# A nanobody against a betaproteobacterial cyclase/dehydrase

The target was a cyclase/dehydrase from Betaproteobacteria, or possibly one domain of it: MQVRRSALVARPASHLFDLIEGAEHYPAFLPWCAGATILVRDDSVVSADISIRFKGMGFEIRTRNPKRRPEFMAIYLERGPFRRFYGEWQLKVLAEDACKVNFLLDYEFDSAVMTRMAGPVFDKIADKLVDAFVQRAIDVPPPVLAPTAPAEAPRAPDADWPPP

The starting binder was a nanobody (VHH): QVQLQESGGGLVQPGGSLRLSCAASGFTINRVALRWYRQAPGEEREFVAFISWSEDFTNYADSVKGRFTISRDNGKNTLYLQMNSLKPEDTAVYFCVAQFGVYDRSWGQGTQVTVSS

Backbone model:
Amino acid sequence: MQVRRSALVARPASHLFDLIEGAEHYPAFLPWCAGATILVRDDSVVSADISIRFKGMGFEIRTRNPKRRPEFMAIYLERGPFRRFYGEWQLKVLAEDACKVNFLLDYEFDSAVMTRMAGPVFDKIADKLVDAFVQRAIDVPPPVLAPTAPAEAPRAPDADWPPP
Amino acid sequence: QVQLQESGGGLVQPGGSLRLSCAASGFTINRVALRWYRQAPGEEREFVAFISWSEDFTNYADSVKGRFTISRDNGKNTLYLQMNSLKPEDTAVYFCVAQFGVYDRSWGQGTQVTVSS
């Protein structure tokens, strides 16, 4: 299954990036997200456990997301009911208060049972994910004195960029 | 049976150029992020360049920025590394890499690049 979505957003790329990166806040605005816990966060990576629930079923995933704020975040899966899972968030700065967001996701559940039971609902979740973050970015305006990321863009890890 | 086959290496003078190719089979490259690594004798493998699935994002090791360009041709299922202004310290075996998961990478066998007068 492959999802490709994009949108033009009248918000800074850094604002949208920080909403996407802030997985601990997902339960506040993503109805399918029952919980999220950050395991690792530094300049180059964020890793989280995310509980996904819908229609009386659910599963958990563990993501590991190499990133370069505000332009790029890859999505790899360390745990979850998937044989294959890779995604990308890309944000193109158009102006101080405008960006283009691109979301790409490729996935396959690891069993026929999961594909039949969870597949149609997860397909819809993934398909609408850009719209959900765009709406959140509109609903929550950029903070006037937002904490800046440490230093300029984080340097890429020389040995294994994007990092494991 | 994922396979990656590098080619285009060779001997070149300092300041010269080479273009490396990496032909992929068993998967389509337009669905994965791709990388080049290199390894000099007696050293660990070192990151060289990254290209995202969408091609809009690239990243380079500081030692090659401005001299090397990663690209791909999805129609030919081939990854490229254009290497300009080559230096003796660029001498290494160059590997292309496809990453399918956090711990799931497929490596090519490598192609030798030697920069020497």
């Amino acid at each position: 299954m492959q999802v490709r979505r994009s949108a033009l957003v009248a918000r800074p790329a850094s604002h949208l990036f920080d909403l996407i990166e802030g997985a601990e806040h997902y339960p506040a605005f993503l109805p399918w997200c029952a919980g999220a816990t950050i395991l690792v966060r530094d300049d180059s990576v964020v890793s989280a456990d995310i509980s996904i629930r819908f229609k009386g079923m659910g599963f958990e995933i563990r993501t590991r997301n190499p990133k370069r704020r505000p332009e790029f975040m890859a999505i790899y899966l360390e745990r979850g009911p998937f044989r294959r899972f890779y995604g990308e968030w890309q944000l193109k700065v158009l102006a101080e208060d405008a960006c283009k967001v691109n979301f790409l996701l490729d996935y396959e559940f690891d069993s026929a049972v999961m594909t039949r039971m969870a597949g149609p609902v997860f397909d819809k979740i993934a398909d609408k994910l850009v719209d959900a973050f765009v709406q959140r970015a509109i609903d929550v305006p950029p903070p006037v004195l937002a904490p800046t990321a440490p230093a300029e863009a984080p340097r890429a890890p020389d040995a294994d960029w994007p990092p494991p | 049976q994922v396979q990656l086959q590098e080619s285009g290496g060779g001997l070149v003078q300092p300041g010269g150029s080479l273009r490396l190719s990496c032909a992929a089979s068993g998967f389509t490259i337009n669905r994965v992020a791709l990388r080049w690594y290199r390894q000099a004798p007696g050293e660990e493998r070192e990151f060289v360049a990254f290209i995202s699935w969408s091609e809009d994002f690239t990243n380079y090791a500081d030692s090659v920025k401005g001299r090397f360009t990663i690209s791909r041709d999805n129609g030919k299922n081939t990854l490229y590394l254009q290497m300009n202004s080559l230096k003796p310290e660029d001498t290494a075996v160059y590997f292309c890499v496809a990453q399918f998961g956090v711990y799931d990478r497929s490596w090519g066998q490598g192609t030798q690049v030697t920069v020497s007068s």

The site lay mostly on the target's strands, where aromatic F72, Y76 and Y86 sat among charged residues such as R68, E78, E88 and D106. A target loop added D160, W161 and P162. The nanobody met this surface with all three CDR loops and part of its framework.

All structures and binding effects described here were computed, and none was measured. Each candidate was compared with the template, the best design up to that point. Numbering is sequential along each chain and follows no antibody scheme, and residues belong to the binder unless assigned to the target.

1. F57L, in CDR2, was predicted to impair binding. F57 had rested against target R68, F72 and W161, whereas the leucine variant could not be placed reliably. Leucine is hydrophobic but has no flat ring, which suggested that this patch of arginine and aromatic side chains preferred an aromatic partner. The starting design remained the template.

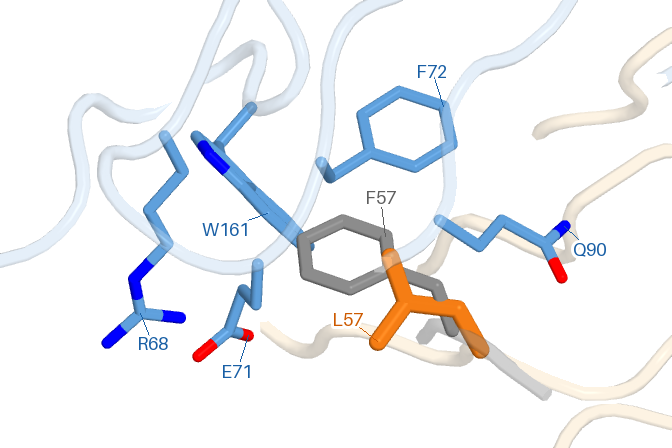
F57L near target R68, F72 and W161, with the old side chain in gray, the new one in orange and target residues in blue. These views use one predicted model apiece and draw its polar contacts as dashes; some don't hold up in repeat predictions, and the text doesn't count them.

2. F50Y, also in CDR2, weakened the modelled interaction and was not kept. F50 had packed against target F72, W161 and P162, and no dependable pose emerged with tyrosine. The only addition was a hydroxyl group, which may have lacked room or a hydrogen-bond partner among those rings.

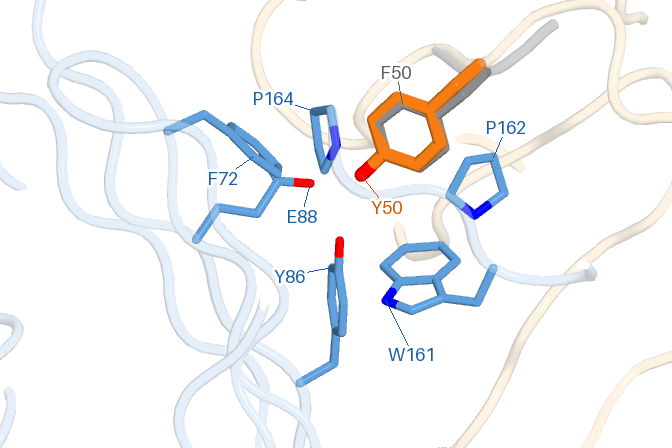
F50Y beside target F72, W161 and P162.

3. F57Q was predicted to be very harmful and was discarded. A flexible polar amide replaced the ring that had met target R68, F72 and W161, and the docking became uncertain. Glutamine probably fared worse than leucine because it gave up hydrophobic surface as well as aromatic shape.

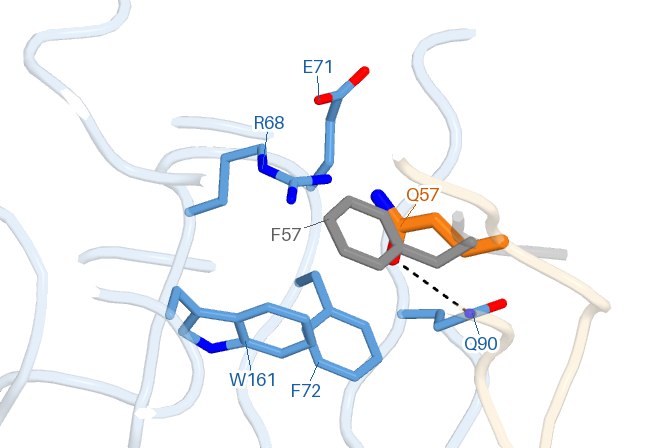
F57Q with target R68, E71, F72 and W161.

4. With S52E, in CDR2, the modelled interaction became much weaker, and serine stayed. S52 had touched target F72 and formed a hydrogen bond to target Q90. The variant had no trustworthy pose, but a longer, negative side chain could plausibly have crowded this spot and been repelled by nearby target E88.

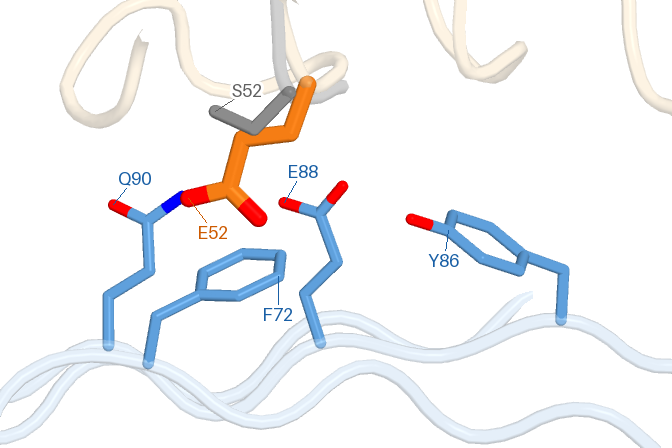
S52E laid onto the template's pose, near target F72, E88 and Q90.

5. R31T, in CDR1, was predicted to be harmful and was dropped. R31 had formed a salt bridge with target D106, although it also lay near the like charge of target R84. Threonine's contacts could not be assigned with confidence. Losing the salt bridge apparently cost more than relief from repulsion returned.

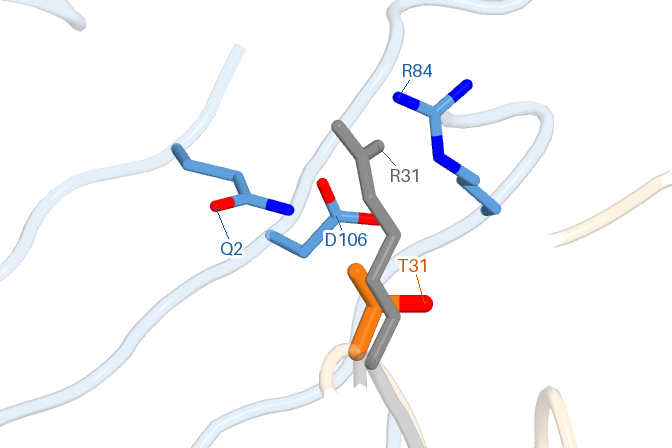
R31T among target Q2, R84 and D106.

6. The CDR2 pair S54R/F57W was predicted to impair binding, and neither mutation was retained. S54 had hydrogen-bonded to target Q90 and, through its backbone, to target E88, while F57 had covered the patch around target F72. Both replacements added bulk, but with the pose uncertain and the two changed together, this candidate could not assign the loss to either.

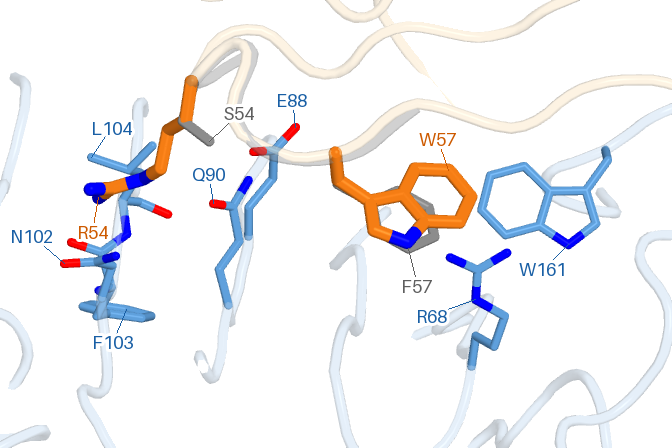
S54R/F57W superimposed on the template's pose, with target R68, E88, Q90 and W161.

7. R105K, in CDR3, made the modelled interaction much stronger. R105 had formed a salt bridge with target D160, yet K105 made no lasting contact with the target. Elsewhere, Y103 gained packing against target E78. The loop may have settled more favorably once released from the salt bridge, though the contacts did not explain so large a gain. This candidate became the template.

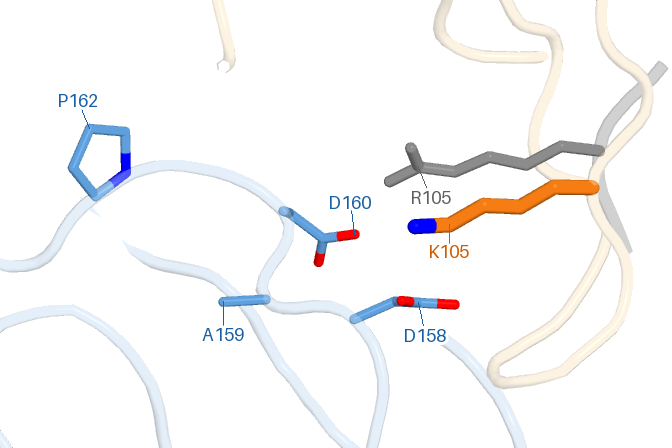
R105K and target D158, A159, D160 and P162.

8. V102L, in CDR3, was predicted to be harmful. Leucine preserved valine's contacts with target R64, Y76 and E78 and added one with target L77. However, Y103 lost its hydrogen bond to target E78, and R31 lost its packing against target Q2. The larger side chain seemed to gain its contact at the expense of the surrounding fit, and the template kept valine.

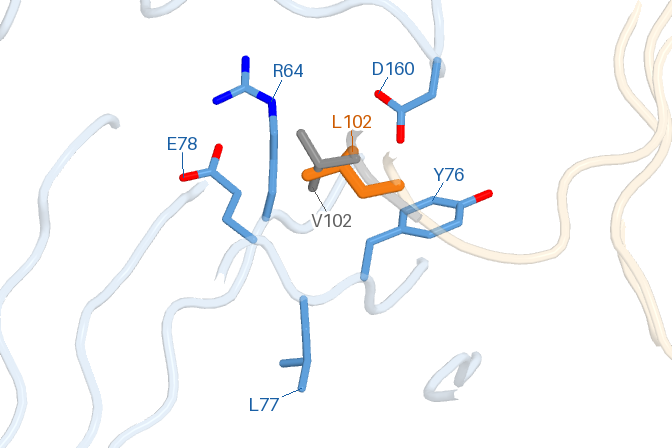
V102L alongside target R64, Y76, L77 and E78.

9. A33P, in CDR1, was predicted to impair binding severely and was set aside. Alanine had touched target Y86, and proline reached target Y76 as well. Q99 gained a hydrogen bond to target Y76, but Y103 lost both its hydrogen bond and its packing with target E78. Proline restricts the backbone and removes an amide hydrogen, so it may have disturbed how the loops sat.

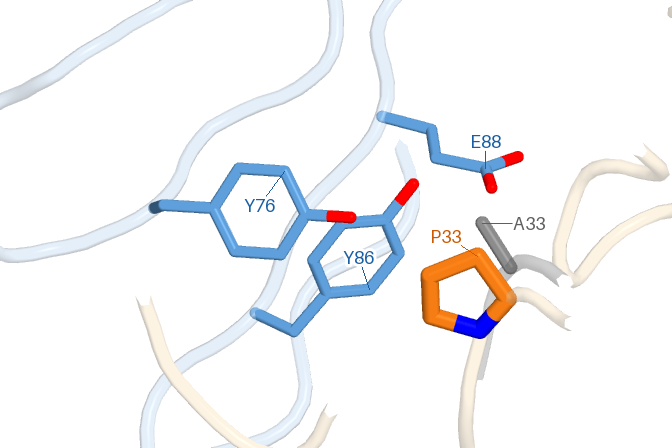
A33P near target Y76, Y86 and E88.

10. A33Y/N59I left the modelled interaction much weaker and was rejected. A33 had lain against target Y86, while N59, in CDR2, had hydrogen-bonded to target R68 and touched target W161. No reliable complex was obtained. Crowding by tyrosine and loss of the asparagine's hydrogen bond were both plausible causes, and the pair did not separate them.

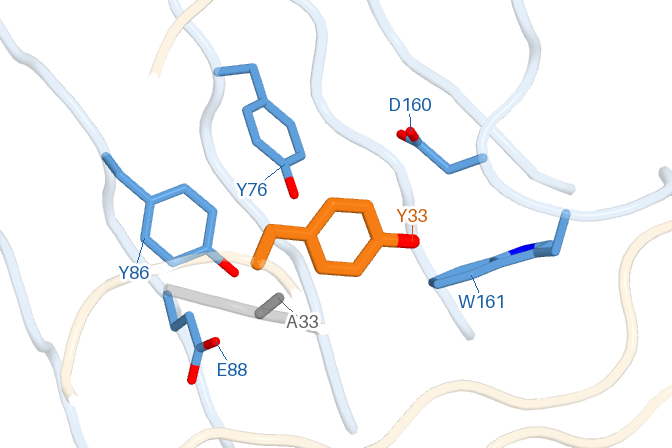
A33Y laid onto the template's pose, beside target Y76, Y86 and E88.

11. Q99M/F100W, in CDR3, was predicted to be very harmful, so the template stood. Q99 had packed against target Y76, and F100 had only grazed target Y76 and F85. The variant's placement was too uncertain to give new contacts. Either the loss of the amide or the larger ring might have altered the loop's shape.

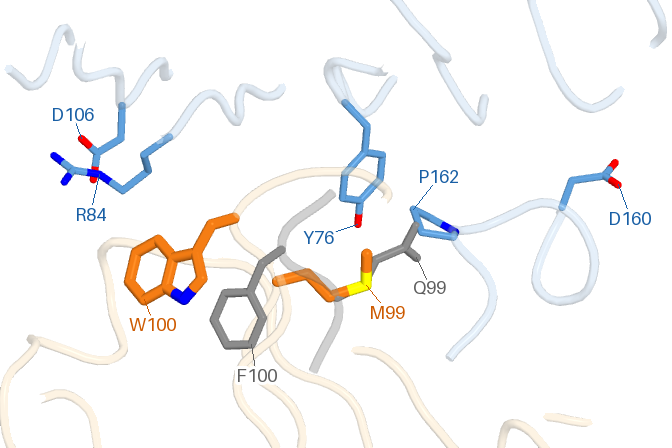
Q99M/F100W with target Y76, R84, D106, D160 and P162.

12. N30S/G101L, spanning CDR1 and CDR3, greatly weakened the modelled interaction and was not adopted. Position 30 had no persistent target contact before or after. G101 had brushed target Y76 and L77, whereas leucine lay against target R83 and R84. Backbone hydrogen bonds appeared between F100 and target F85 and between V102 and target L77, which V102 now also packed against. Meanwhile, S54 lost its backbone bond to target E88, and R31 its contact with target Q2. Leucine may have suited its charged neighbors poorly, but its effect was not isolated.

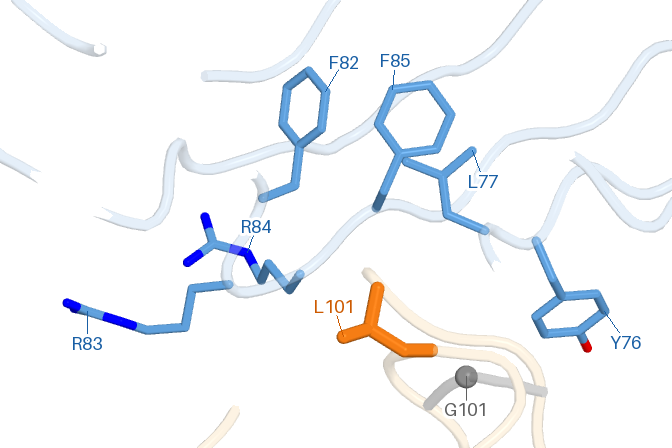
G101L near target L77, R83, R84 and F85.

13. G101R was predicted to improve binding. Where glycine had made only glancing contact, arginine hydrogen-bonded to the backbone of target F82. V102 gained packing and a backbone hydrogen bond with target L77, and F50 gained contact with target P162, while R31 lost contact with target Q2. The V102 gains had also appeared in the preceding candidate, so arginine's long polar reach was the likelier distinction. G101R joined R105K in the template.

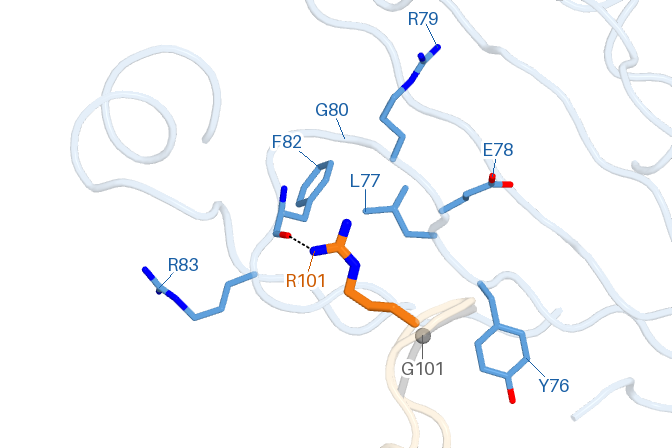
G101R with target Y76, L77, F82 and R83.

14. R31K/V32I, in CDR1, was predicted to be helpful. Lysine kept the salt bridge with target D106, packed against that residue and added a hydrogen bond to target Q2, without arginine's close approach to target R84. Isoleucine, like valine, only skimmed target Y86. The contacts suggested a better-placed positive charge, although neither mutation was tested alone. Both were carried forward.

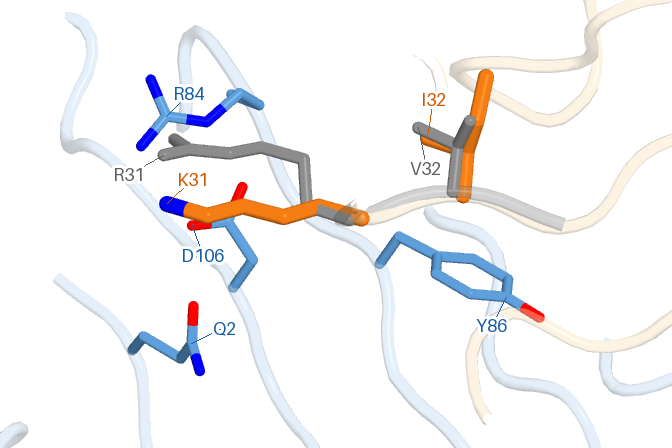
R31K/V32I among target Q2, R84, Y86 and D106.

15. A33K made the modelled interaction far weaker, and alanine was retained. A33 had been in light contact with target Y76, Y86 and E88, and the lysine variant found no convincing pose despite the nearby acid. Together with the proline and tyrosine candidates, this suggested that the position had little room beyond a methyl group.

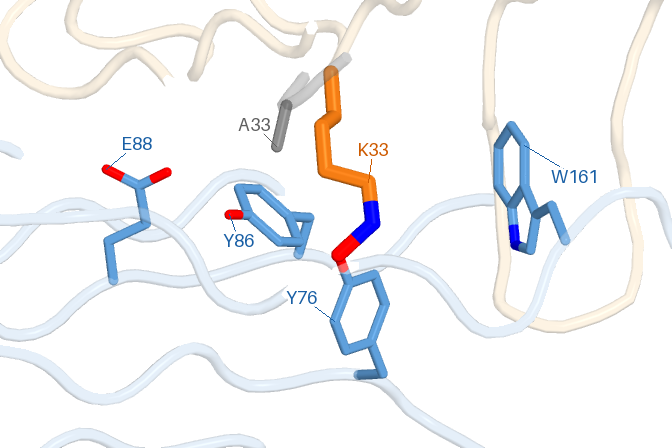
A33K beside target Y76, Y86 and E88.

16. F57W, now on its own, was predicted to be harmless, with binding about unchanged. Tryptophan maintained phenylalanine's packing against target R68, E71, F72 and W161 and added a hydrogen bond to target E71. That gain may have been offset, since S54 lost its backbone bond to target E88 and D62 came near the like charge of target D158. The template kept F57. Tolerance of tryptophan also cast suspicion on S54R in the sixth candidate, though the template had since changed.

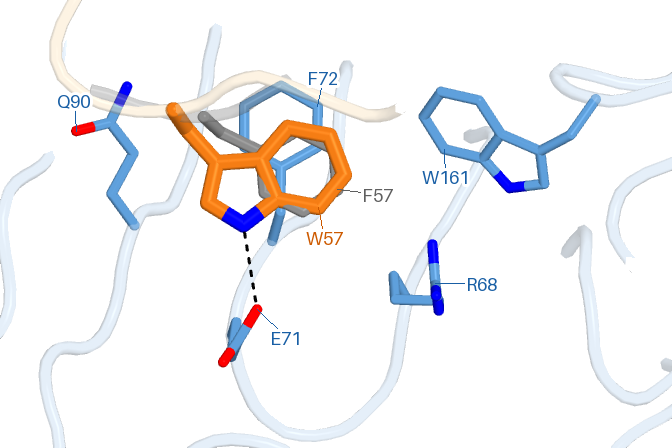
F57W with target R68, E71, F72 and W161.

17. Y103P, in CDR3, was predicted to impair binding and was not kept. Tyrosine had both packed against and hydrogen-bonded to target E78, whereas proline had no stable target contact. K31 lost its bond to target Q2 and V102 its packing against target L77, although A33 gained packing against target Y86. Loss of the tyrosine's contacts, perhaps compounded by a constrained backbone, was the simplest explanation.

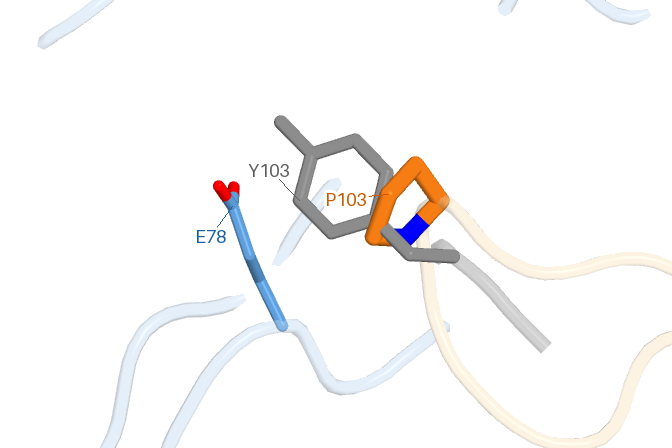
Y103P and target E78.

18. W53N, in CDR2, was predicted to be very harmful, leaving the template unchanged. Tryptophan had spread across target Q2, Y86, E88, L104, L105 and D106. Asparagine preserved the backbone bond to target E88 and added a hydrogen bond to target R4, but packed only against target L104. K31 lost its bonds to target Q2 and D106 and approached the positive target R84. New packing of I32 and A33 against target Y86 did not compensate. The broad indole ring probably both covered the strands and helped hold CDR1 in position.

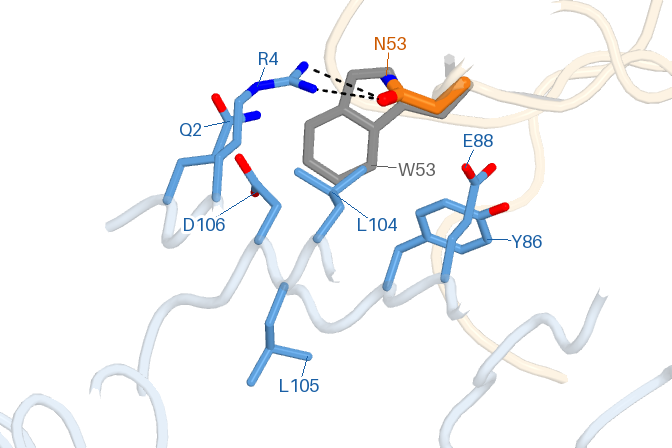
W53N near target Q2, R4, Y86, E88, L104 and D106.

The best design overall carried R31K/V32I/G101R/R105K. Its interface was modelled with confidence, and its predicted binding was far better than that of the starting nanobody.

Its sequence was: QVQLQESGGGLVQPGGSLRLSCAASGFTINKIALRWYRQAPGEEREFVAFISWSEDFTNYADSVKGRFTISRDNGKNTLYLQMNSLKPEDTAVYFCVAQFRVYDKSWGQGTQVTVSS

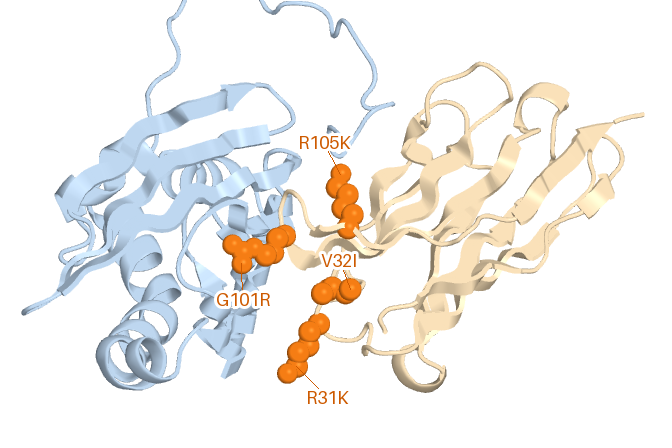
The whole final complex, with the target in pale blue, the binder in pale orange and side chains that differ from the start as orange spheres.

For this target, the predictions favored an aromatic core in CDR2: tryptophan at 53 across the strands, phenylalanine at 50 against target F72, W161 and P162, and phenylalanine or tryptophan at 57. Framework F47 also covered the target loop, while R35, S54 and N59 supplied hydrogen bonds to target Y76, Q90 and R68, respectively, although none of these four was varied alone.

Around that core, the predictions favored a positive residue at 31 facing target D106, best as lysine together with I32. In CDR3 they favored arginine at 101 reaching the backbone of target F82, compact valine at 102, tyrosine at 103 engaging target E78, and lysine over arginine at 105, even at the price of a salt bridge. They disfavored removing the rings at 53, 57 or 103, adding a hydroxyl at 50, placing glutamate at 52, and replacing the small alanine at 33. An extra local contact was no assurance of better predicted binding when established contacts elsewhere were lost.